Biochemist: Which surface of the target does this antibody Fv cover?

Structural biologist: The target is a carrier domain-containing protein from Planctomycetota, and the site spans its first helix, the following loop and part of a later helix. Every structure and outcome here is a computed prediction, untested by experiment.

Biochemist: The target sequence is: MTPSIADAVTTTIRSVLRDTGRDGREITPASVLAADIGLDSLDLAQTIVLLERSLGIDPFRSAPTTGSRPPLRTVSDLIAIYTSALNDSLDHS

The starting binder is: VH: EVQLQQSGPELVKPGASVKMSCKASGYSFTSYEMHWVKQKPGQGLEWIGFIYPAPGYTKYNEKFKGKATLTSDKSSSTAYMELSSLTSKDSAVYYCAREDPYTYNFDYWGQGTTLTVSS VL: DVLMTQTPLSLPVSLGDQASISCRSSQSLVNSNGNIFLEWYLQKPGQSPKLLIYKVSNRFSGVPDRFSGSGSGTDFTLKISRVEAEDLGVYYCFQHLKTPFTFGGGTKLEIK

Predicted structure:
């Protein structure tokens, strides 16, 4: 069974928040990572590290060949970035 | 349907270690935290910690650091708890419980594993 | 740690009675979004705990409407409007806002 990217992102953010003492925050796709959830830049970096370990992909390793990277503001943005990276990985495998 | 099936009762000597299991079925095991709870006879419930199986991430109640070790086997959808340096204070029923990441509640519990530590 | 204090320890009732169980936390259980991370569990004899109420007042799936929860940031109440035999057991309040997550000491609902 392919793991849900949404479930992995949500569970990972929950786990990081436990380390910051701000656990118990509600996490939805619309939640703003900084303002609603309270992830600072170090928390977000830890989230990305754990997601890489969970999913086996690192969407931030390569610079885009054209244009800018989509903004990373909400939980749904994070889900979309990992979903796109997973699809690219499967296509090149 | 979600089910958590725990291993059978254990009778062990003081100073030994024991490893108990919680086999999950009916959901994507690796994407949900598995929590462990202790219940001594005639006493309340005590949260031990959790494992997030996908990355192997764990958190412990400070009270149980050095006592409990949480692991999992993703291929068999099984969570494990090892209790070390057993004393009579460790005699209890131990539950595994799944946390729903969206509602944050323990929606499914195992049936419990009874541990008896006797001299 | 967040201390959870339940009263009473034992609550003898007759079937059909109203029952009321109190839980107090040593710290506010309100998160930044205004949600309150207080739950109630029932453990029937010989069984594992089962969720009854989450976020103070929301009944979990399959829980009869004779169960109701109420309260504010530190003071919470579970009420049973008409106690039935299947309601007997030990009730626990539980906070999961801050680690370590903590349970109340339990309230045993039993027949007089």
């Amino acid at each position: 069974m392919t793991p849900s990217i949404a479930d992995a992102v949500t569970t990972t953010i929950r786990s990081v928040l436990r380390d910051t003492g701000r656990d118990g925050r509600e996490i939805t796709p619309a939640s703003v990572l900084a303002a609603d959830i309270g992830l600072d830049s170090l928390d977000l970096a830890q989230t990305i590290v754990l997601l890489e370990r969970s999913l086996g992909i690192d969407p931030f390793r390569s610079a885009p060949t054209t244009g800018s990277r989509p903004p990373l503001r909400t939980v749904s943005d994070l889900i979309a970035i990992y979903t796109s990276a997973l699809n690219d990985s499967l296509d090149h495998s | 349907e979600v089910q958590l099936q725990q291993s059978g009762p254990e009778l062990v000597k003081p100073g030994a270690s024991v490893k108990m299991s919680c086999k999950a079925s009916g959901y994507s095991f690796t994407s949900y935290e598995m929590h462990w709870v202790k219940q001594k006879p005639g006493q309340g419930l005590e949260w031990i910690g959790f494992i997030y199986p996908a990355p192997g991430y764990t958190k412990y109640n400070e009270k149980f650091k050095g006592k409990a070790t949480l692991t999992s086997d993703k291929s068999s959808s099984t969570a494990y708890m090892e209790l070390s340096s057993l004393t009579s204070k460790d005699s209890a029923v131990y539950y595994c419980a799944r946390e729903d990441p969206y509602t944050y509640n323990f929606d499914y519990w195992g049936q419990g594993t009874t541990l008896t530590v006797s001299s | 740690d967040v201390l959870m204090t339940q009263t009473p320890l034992s609550l003898p009732v007759s079937l059909g009675d109203q029952a009321s169980i109190s839980c107090r936390s040593s710290q506010s259980l309100v998160n930044s979004n205004g949600n309150i991370f207080l739950e109630w569990y029932l453990q029937k004899p010989g069984q594992s705990p089962k969720l009854l109420i989450y976020k103070v007042s929301n009944r979990f799936s399959g829980v009869p409407d004779r169960f109701s929860g109420s309260g504010s940031g530190t003071d919470f109440t579970l009420k049973i409007s008409r106690v039935e035999a299947e309601d007997l057991g030990v009730y626990y309040c539980f906070q999961h806002l801050k680690t370590p997550f903590t349970f109340g000491g339990g309230t045993k609902l039993e027949i007089k």

Structural biologist: Residues are numbered sequentially along each chain, and I label the binder's as heavy or light. Each mutant is compared with the parent, the best design so far.

Biochemist: Is complex formation favoured or disfavoured by heavy A54G/light L97I?

Structural biologist: Strongly favoured, in the prediction. The starting design has no reliable placement on the target, but this mutant settles with heavy Gly54, in CDR-H2, just brushing target Arg53 and Ser54. Light Ile97, in CDR-L3, makes no consistent contact. Losing a methyl group may let CDR-H2 fit closer, though neither replacement can be credited alone. Both go into the new parent.

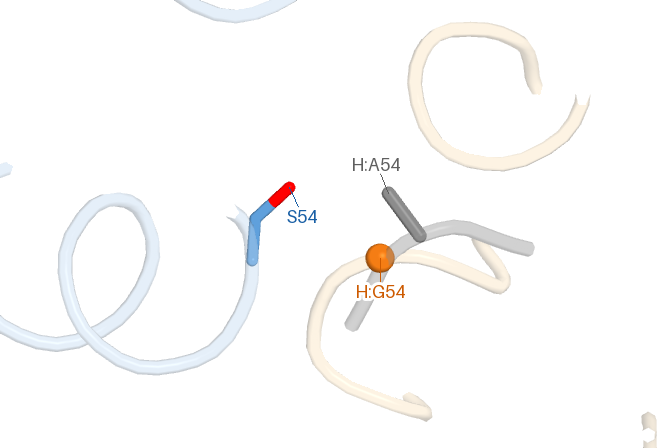
Heavy A54G beside target Ser54, with the old side chain gray, the new one orange and target residues blue. The close-ups each come from a single predicted structure, whose polar contacts are dashed; the text goes by what most predictions agree on, which may be fewer bonds.

Biochemist: True or false: heavy S28T/G54A strengthens binding.

Structural biologist: False; predicted binding gets much weaker. In CDR-H1, heavy Thr28 rests on target Met1 and Pro3, which the serine only grazed, and heavy Ala54 presses on target Ser54. Meanwhile, heavy Ser31 and Tyr32 lose their packing against target Asp7. The extra bulk may shift the binder, but either replacement could be responsible.

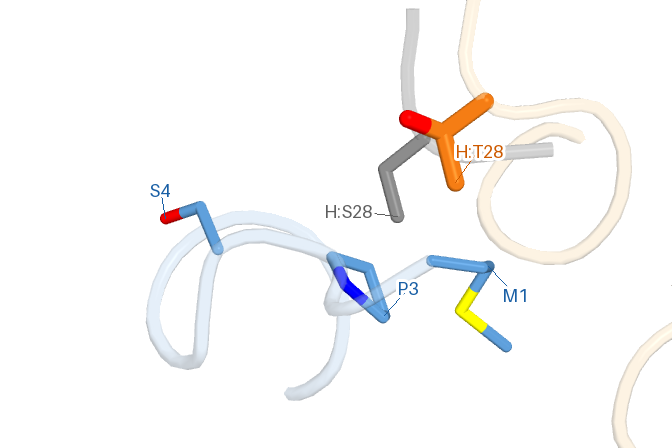
Heavy S28T with target Met1, Pro3 and Ser4.

Biochemist: Does heavy P101L compromise binding relative to the parent?

Structural biologist: Yes, the model says it does. This CDR-H3 proline lies against target Thr10 and Thr11, whereas leucine lies against Asp7 and Thr10. Some contacts appear elsewhere, but heavy Tyr32 and Tyr102 lose packing on target Asp7, and heavy Tyr32 its hydrogen bond too. Leucine may be crowding the tyrosines out.

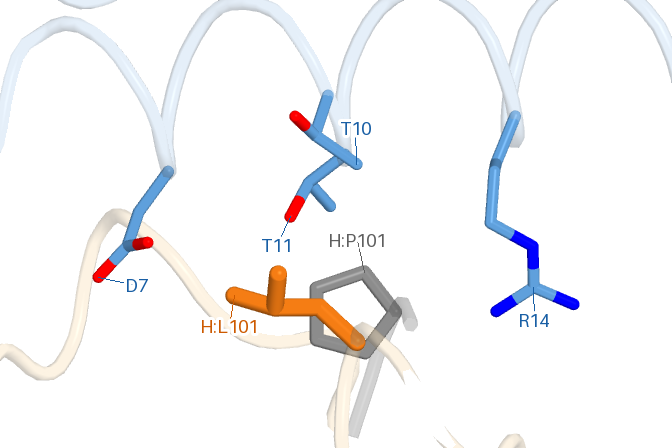
Heavy P101L with target Asp7, Thr10, Thr11 and Arg14.

Biochemist: With heavy G54P, would the complex be more or less stable?

Structural biologist: Far less stable, by prediction. Glycine's light touch on the later helix gives way to no dependable binding arrangement at all. Proline adds bulk and restricts the backbone, and either could disturb this loop.

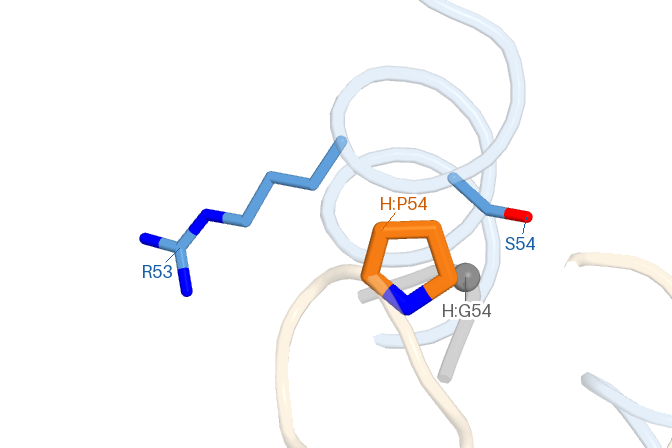
Heavy G54P with target Arg53 and Ser54.

Biochemist: Does heavy E33D compromise recognition of the target?

Structural biologist: Yes, predicted recognition suffers badly. The CDR-H1 glutamate hydrogen-bonds to target Ser15 and forms a salt bridge with target Arg18. With aspartate, the model cannot place the binder reliably. The charge is retained but the side chain is one carbon shorter, so reach probably matters.

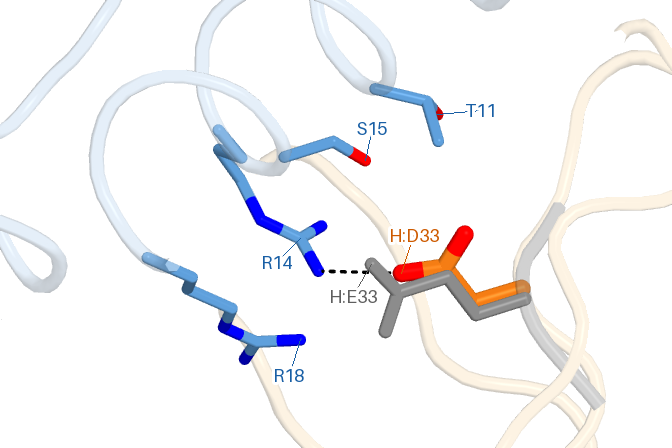
Heavy E33D with target Thr11, Arg14, Ser15 and Arg18.

Biochemist: Does heavy Y52V favour or disfavour the complex?

Structural biologist: It is predicted to disfavour it heavily. This CDR-H2 tyrosine packs against target Thr11 and Thr12, and hydrogen-bonds to Thr12 and the Ala8 backbone. Valine has neither the broad ring nor the hydroxyl, which may be why no convincing complex emerges.

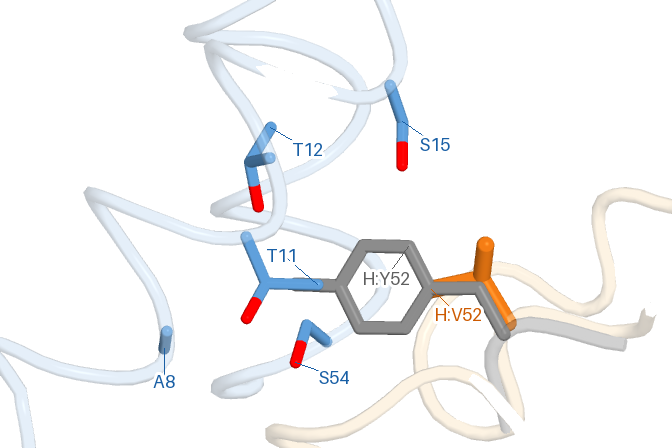
Heavy Y52V laid onto the parent's pose, with target Ala8, Thr11, Thr12, Ser15 and Ser54.

Biochemist: True or false: heavy G54N improves binding.

Structural biologist: False; computed binding falls sharply, and the placement becomes uncertain. Asparagine tolerates many backbone shapes that glycine adopts, so this hints at a shortage of room beside target Arg53 and Ser54.

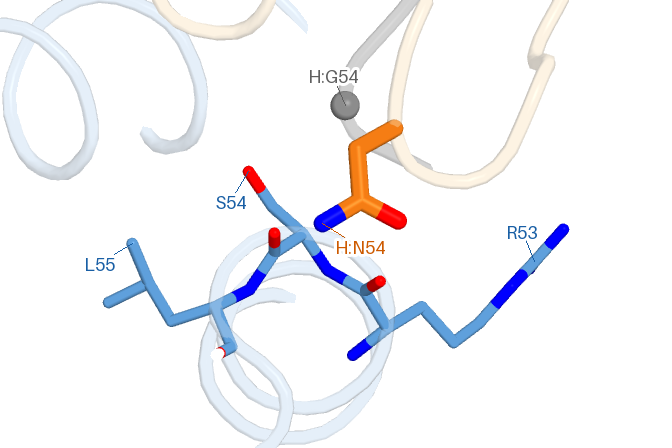
Heavy G54N laid onto the parent's pose, with target Arg53, Ser54 and Leu55.

Biochemist: Is binding compromised by heavy Y52T?

Structural biologist: Yes, severely in the model, which finds no trustworthy pose. Threonine offers a hydroxyl, but presumably too near its own backbone to reach target Ala8 and Thr12 as tyrosine does.

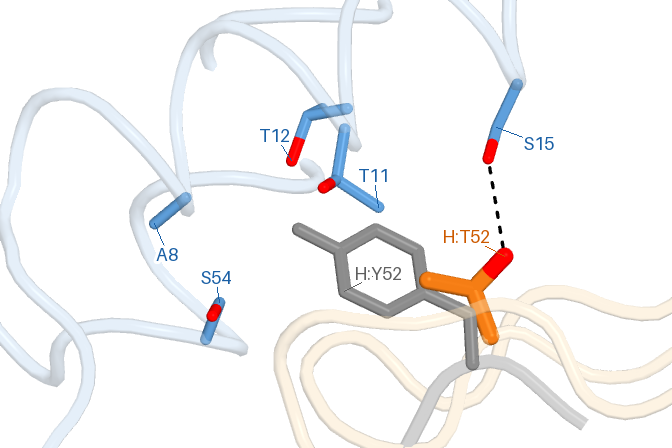
Heavy Y52T with target Ala8, Thr11, Thr12, Ser15 and Ser54.

Biochemist: Would heavy P55I/E99D make the complex more or less stable?

Structural biologist: Much less stable, as modelled, with no settled arrangement. In the parent, heavy Pro55 of CDR-H2 sits against target Leu50 and Arg53, while heavy Glu99 of CDR-H3 forms salt bridges with target Arg14 and Arg18. Isoleucine may reshape its loop, and aspartate may fall short of the arginines; this pair cannot tell us which matters.

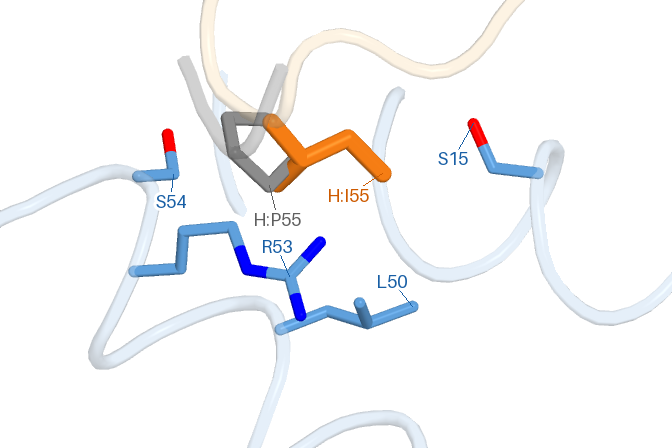
Heavy P55I with target Ser15, Leu50, Arg53 and Ser54.

Biochemist: Does recognition suffer with heavy G54H?

Structural biologist: Yes, it is expected to suffer greatly, and the binder again lacks a clear placement. An imidazole ring probably cannot fit where glycine skims the later helix.

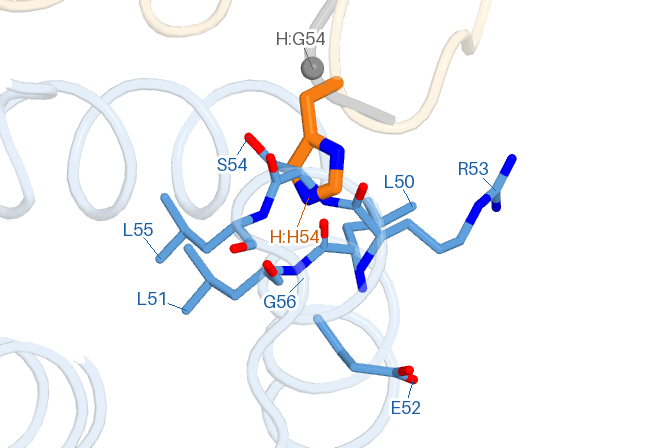
Heavy G54H laid onto the parent's pose, with the target stretch from Leu50 to Gly56.

Biochemist: Is complex formation favoured or disfavoured by heavy P101S?

Structural biologist: Strongly disfavoured, according to the prediction. Serine trades proline's packing on target Thr10 and Thr11 for a hydrogen bond to Thr11. Contacts with the target loop also rearrange: heavy Tyr104 stops packing on Gly24, and light Asn31 moves its hydrogen bond from the Asp23 backbone to that of Gly24. Since both a larger and a smaller residue do worse, proline's shape and rigidity seem important.

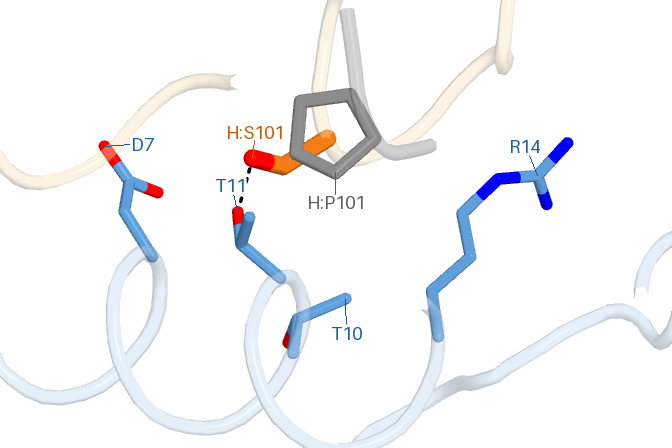
Heavy P101S with target Asp7, Thr10, Thr11 and Arg14.

Biochemist: True or false: heavy Y57K strengthens binding.

Structural biologist: True, predicted binding improves greatly. The CDR-H2 tyrosine simply rests on target Ser15. Lysine hydrogen-bonds to that serine's side chain and backbone, and forms a salt bridge with target Asp19. Heavy Glu33 loses its own bond to target Ser15, but a long, positive side chain apparently suits this polar, acidic spot better. This mutant becomes the parent.

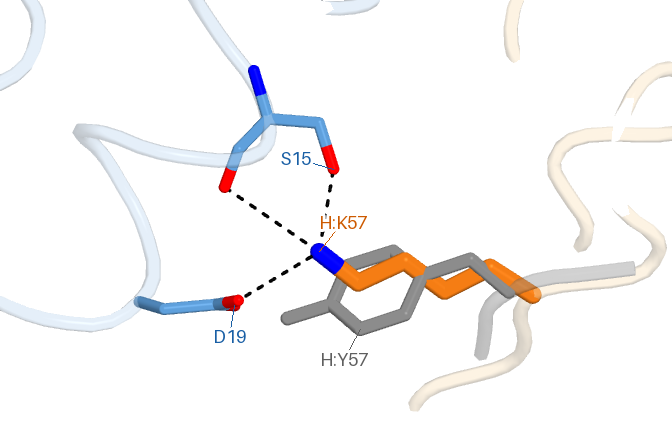
Heavy Y57K with target Ser15 and Asp19.

Biochemist: Does heavy S31L compromise binding relative to that parent?

Structural biologist: Yes, modelled binding is weaker. The CDR-H1 serine hydrogen-bonds to the target Ser4 backbone and packs against Asp7 and Ala8. Leucine keeps the main-chain bond to target Thr11 and packs on Pro3, Ser4 and Ala8, but loses the Ser4 hydrogen bond. Heavy Tyr52 also gives up its bond to target Ala8 and gains one to target Ser54, suggesting that the bulk displaces it.

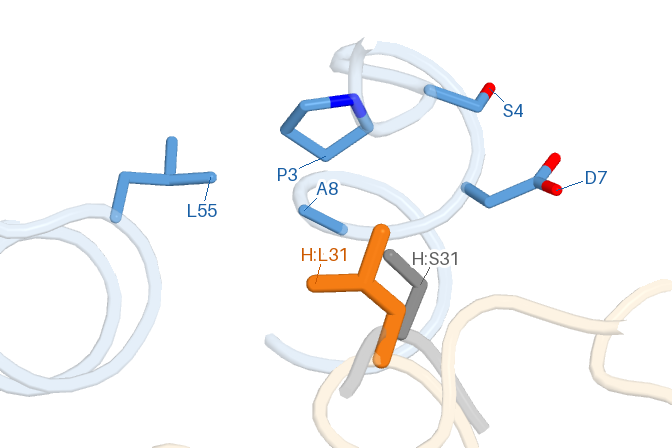
Heavy S31L with target Pro3, Ser4, Asp7, Ala8 and Leu55.

Biochemist: If heavy Y52S went in, would the complex be more or less stable?

Structural biologist: Far less stable, the model suggests, and no firm pose remains. Like threonine, serine keeps a hydroxyl but probably cannot replace the ring's reach or its packing on target Thr11 and Thr12.

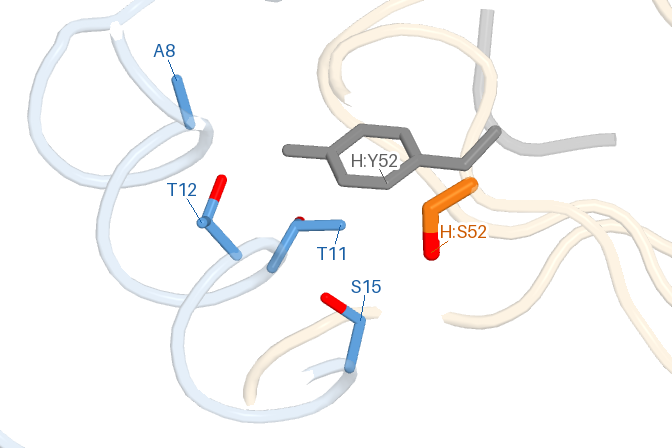
Heavy Y52S with target Ala8, Thr11, Thr12 and Ser15.

Biochemist: Does heavy G54Y compromise recognition?

Structural biologist: Yes, computed recognition drops steeply, leaving the binding arrangement unresolved. Tyrosine joins proline, asparagine and histidine, consistent with there being little space next to target Arg53 and Ser54.

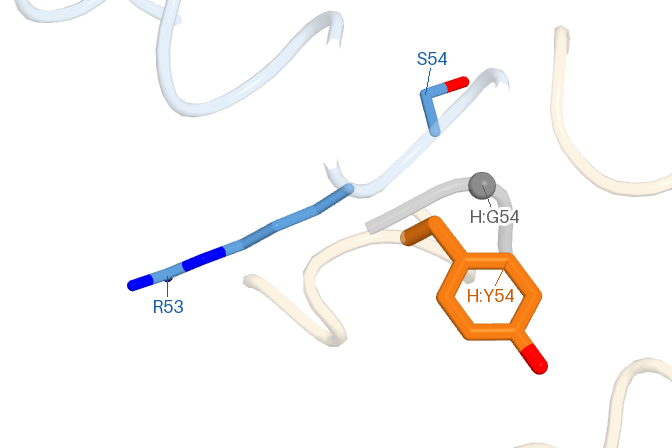
Heavy G54Y with target Arg53 and Ser54.

Biochemist: Does heavy Y52H/light H96N favour or disfavour the complex?

Structural biologist: It strongly disfavours the predicted complex, which loses its defined pose. Histidine at heavy 52 is aromatic, but may be too short for tyrosine's bonds to target Ala8 and Thr12. Light His96, in CDR-L3, has no lasting target contact in the parent. The single mutants make me suspect the heavy replacement, though an indirect light-chain effect remains possible.

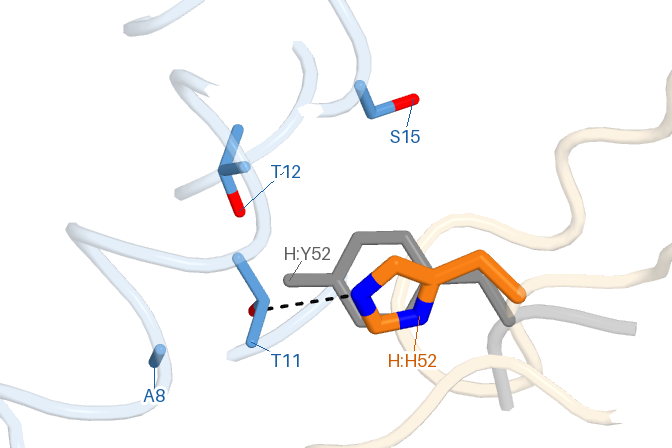
Heavy Y52H with target Ala8, Thr11, Thr12 and Ser15.

Biochemist: True or false: heavy Y104V strengthens binding.

Structural biologist: True, predicted binding improves. The CDR-H3 tyrosine packs on target Arg14 and Gly24 and hydrogen-bonds to the backbone of Gly24 and Arg25; valine keeps only the Arg14 packing. Heavy Glu99 also loses its salt bridge to target Arg14, and heavy Lys57 its bond to the target Ser15 backbone.

In exchange, light Asn35 makes a main-chain hydrogen bond with target Gly24, the heavy Pro101 backbone bonds to target Arg14, and heavy Tyr102 bonds to the target Asp7 backbone. The smaller side chain may let these neighbours settle closer. This replacement is kept.

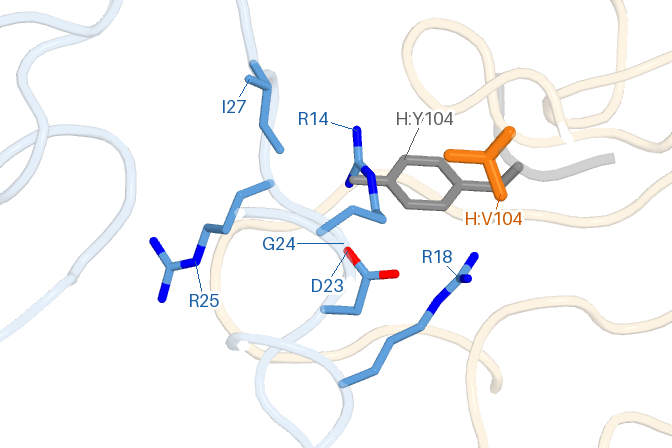
Heavy Y104V with target Arg14, Arg18, Asp23, Gly24, Arg25 and Ile27.

Biochemist: Which design is best overall?

Structural biologist: That last mutant, carrying heavy A54G/Y57K/Y104V and light L97I. It is predicted to bind far better than the starting design, with a confidently modelled interface.

Its sequence is: VH: EVQLQQSGPELVKPGASVKMSCKASGYSFTSYEMHWVKQKPGQGLEWIGFIYPGPGKTKYNEKFKGKATLTSDKSSSTAYMELSSLTSKDSAVYYCAREDPYTVNFDYWGQGTTLTVSS VL: DVLMTQTPLSLPVSLGDQASISCRSSQSLVNSNGNIFLEWYLQKPGQSPKLLIYKVSNRFSGVPDRFSGSGSGTDFTLKISRVEAEDLGVYYCFQHIKTPFTFGGGTKLEIK

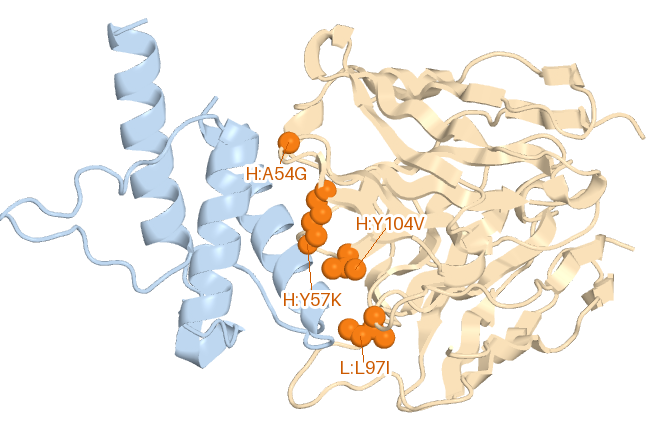
The whole final complex, with the target pale blue, the binder pale orange and side chains that differ from the start as orange spheres.

Biochemist: So what does this target want from a binder?

Structural biologist: The predictions favour a close heavy-chain fit along the first helix: small, polar Ser31, rigid Pro101, and Tyr52 supplying both a ring and a far-reaching hydroxyl. Heavy Tyr32 and Tyr102 hold target Asp7. Charges should be complementary and long enough, with heavy Glu33 and Glu99 meeting target Arg18, and heavy Lys57 meeting target Asp19.

Beside the later helix, the predictions favour glycine at heavy 54, with heavy Pro55 doing the packing. They prefer compact valine to tyrosine at heavy 104, while light Asn31, Asn33, Asn35, Phe37 and Ile97 cover the target loop and light Phe101 rests on target Arg18, though those light-chain roles rest on modelled contacts alone.

They argue against bulk at heavy 31 or 54, smaller residues at heavy 52, shortening heavy Glu33, and giving up heavy Pro101, even for a new hydrogen bond.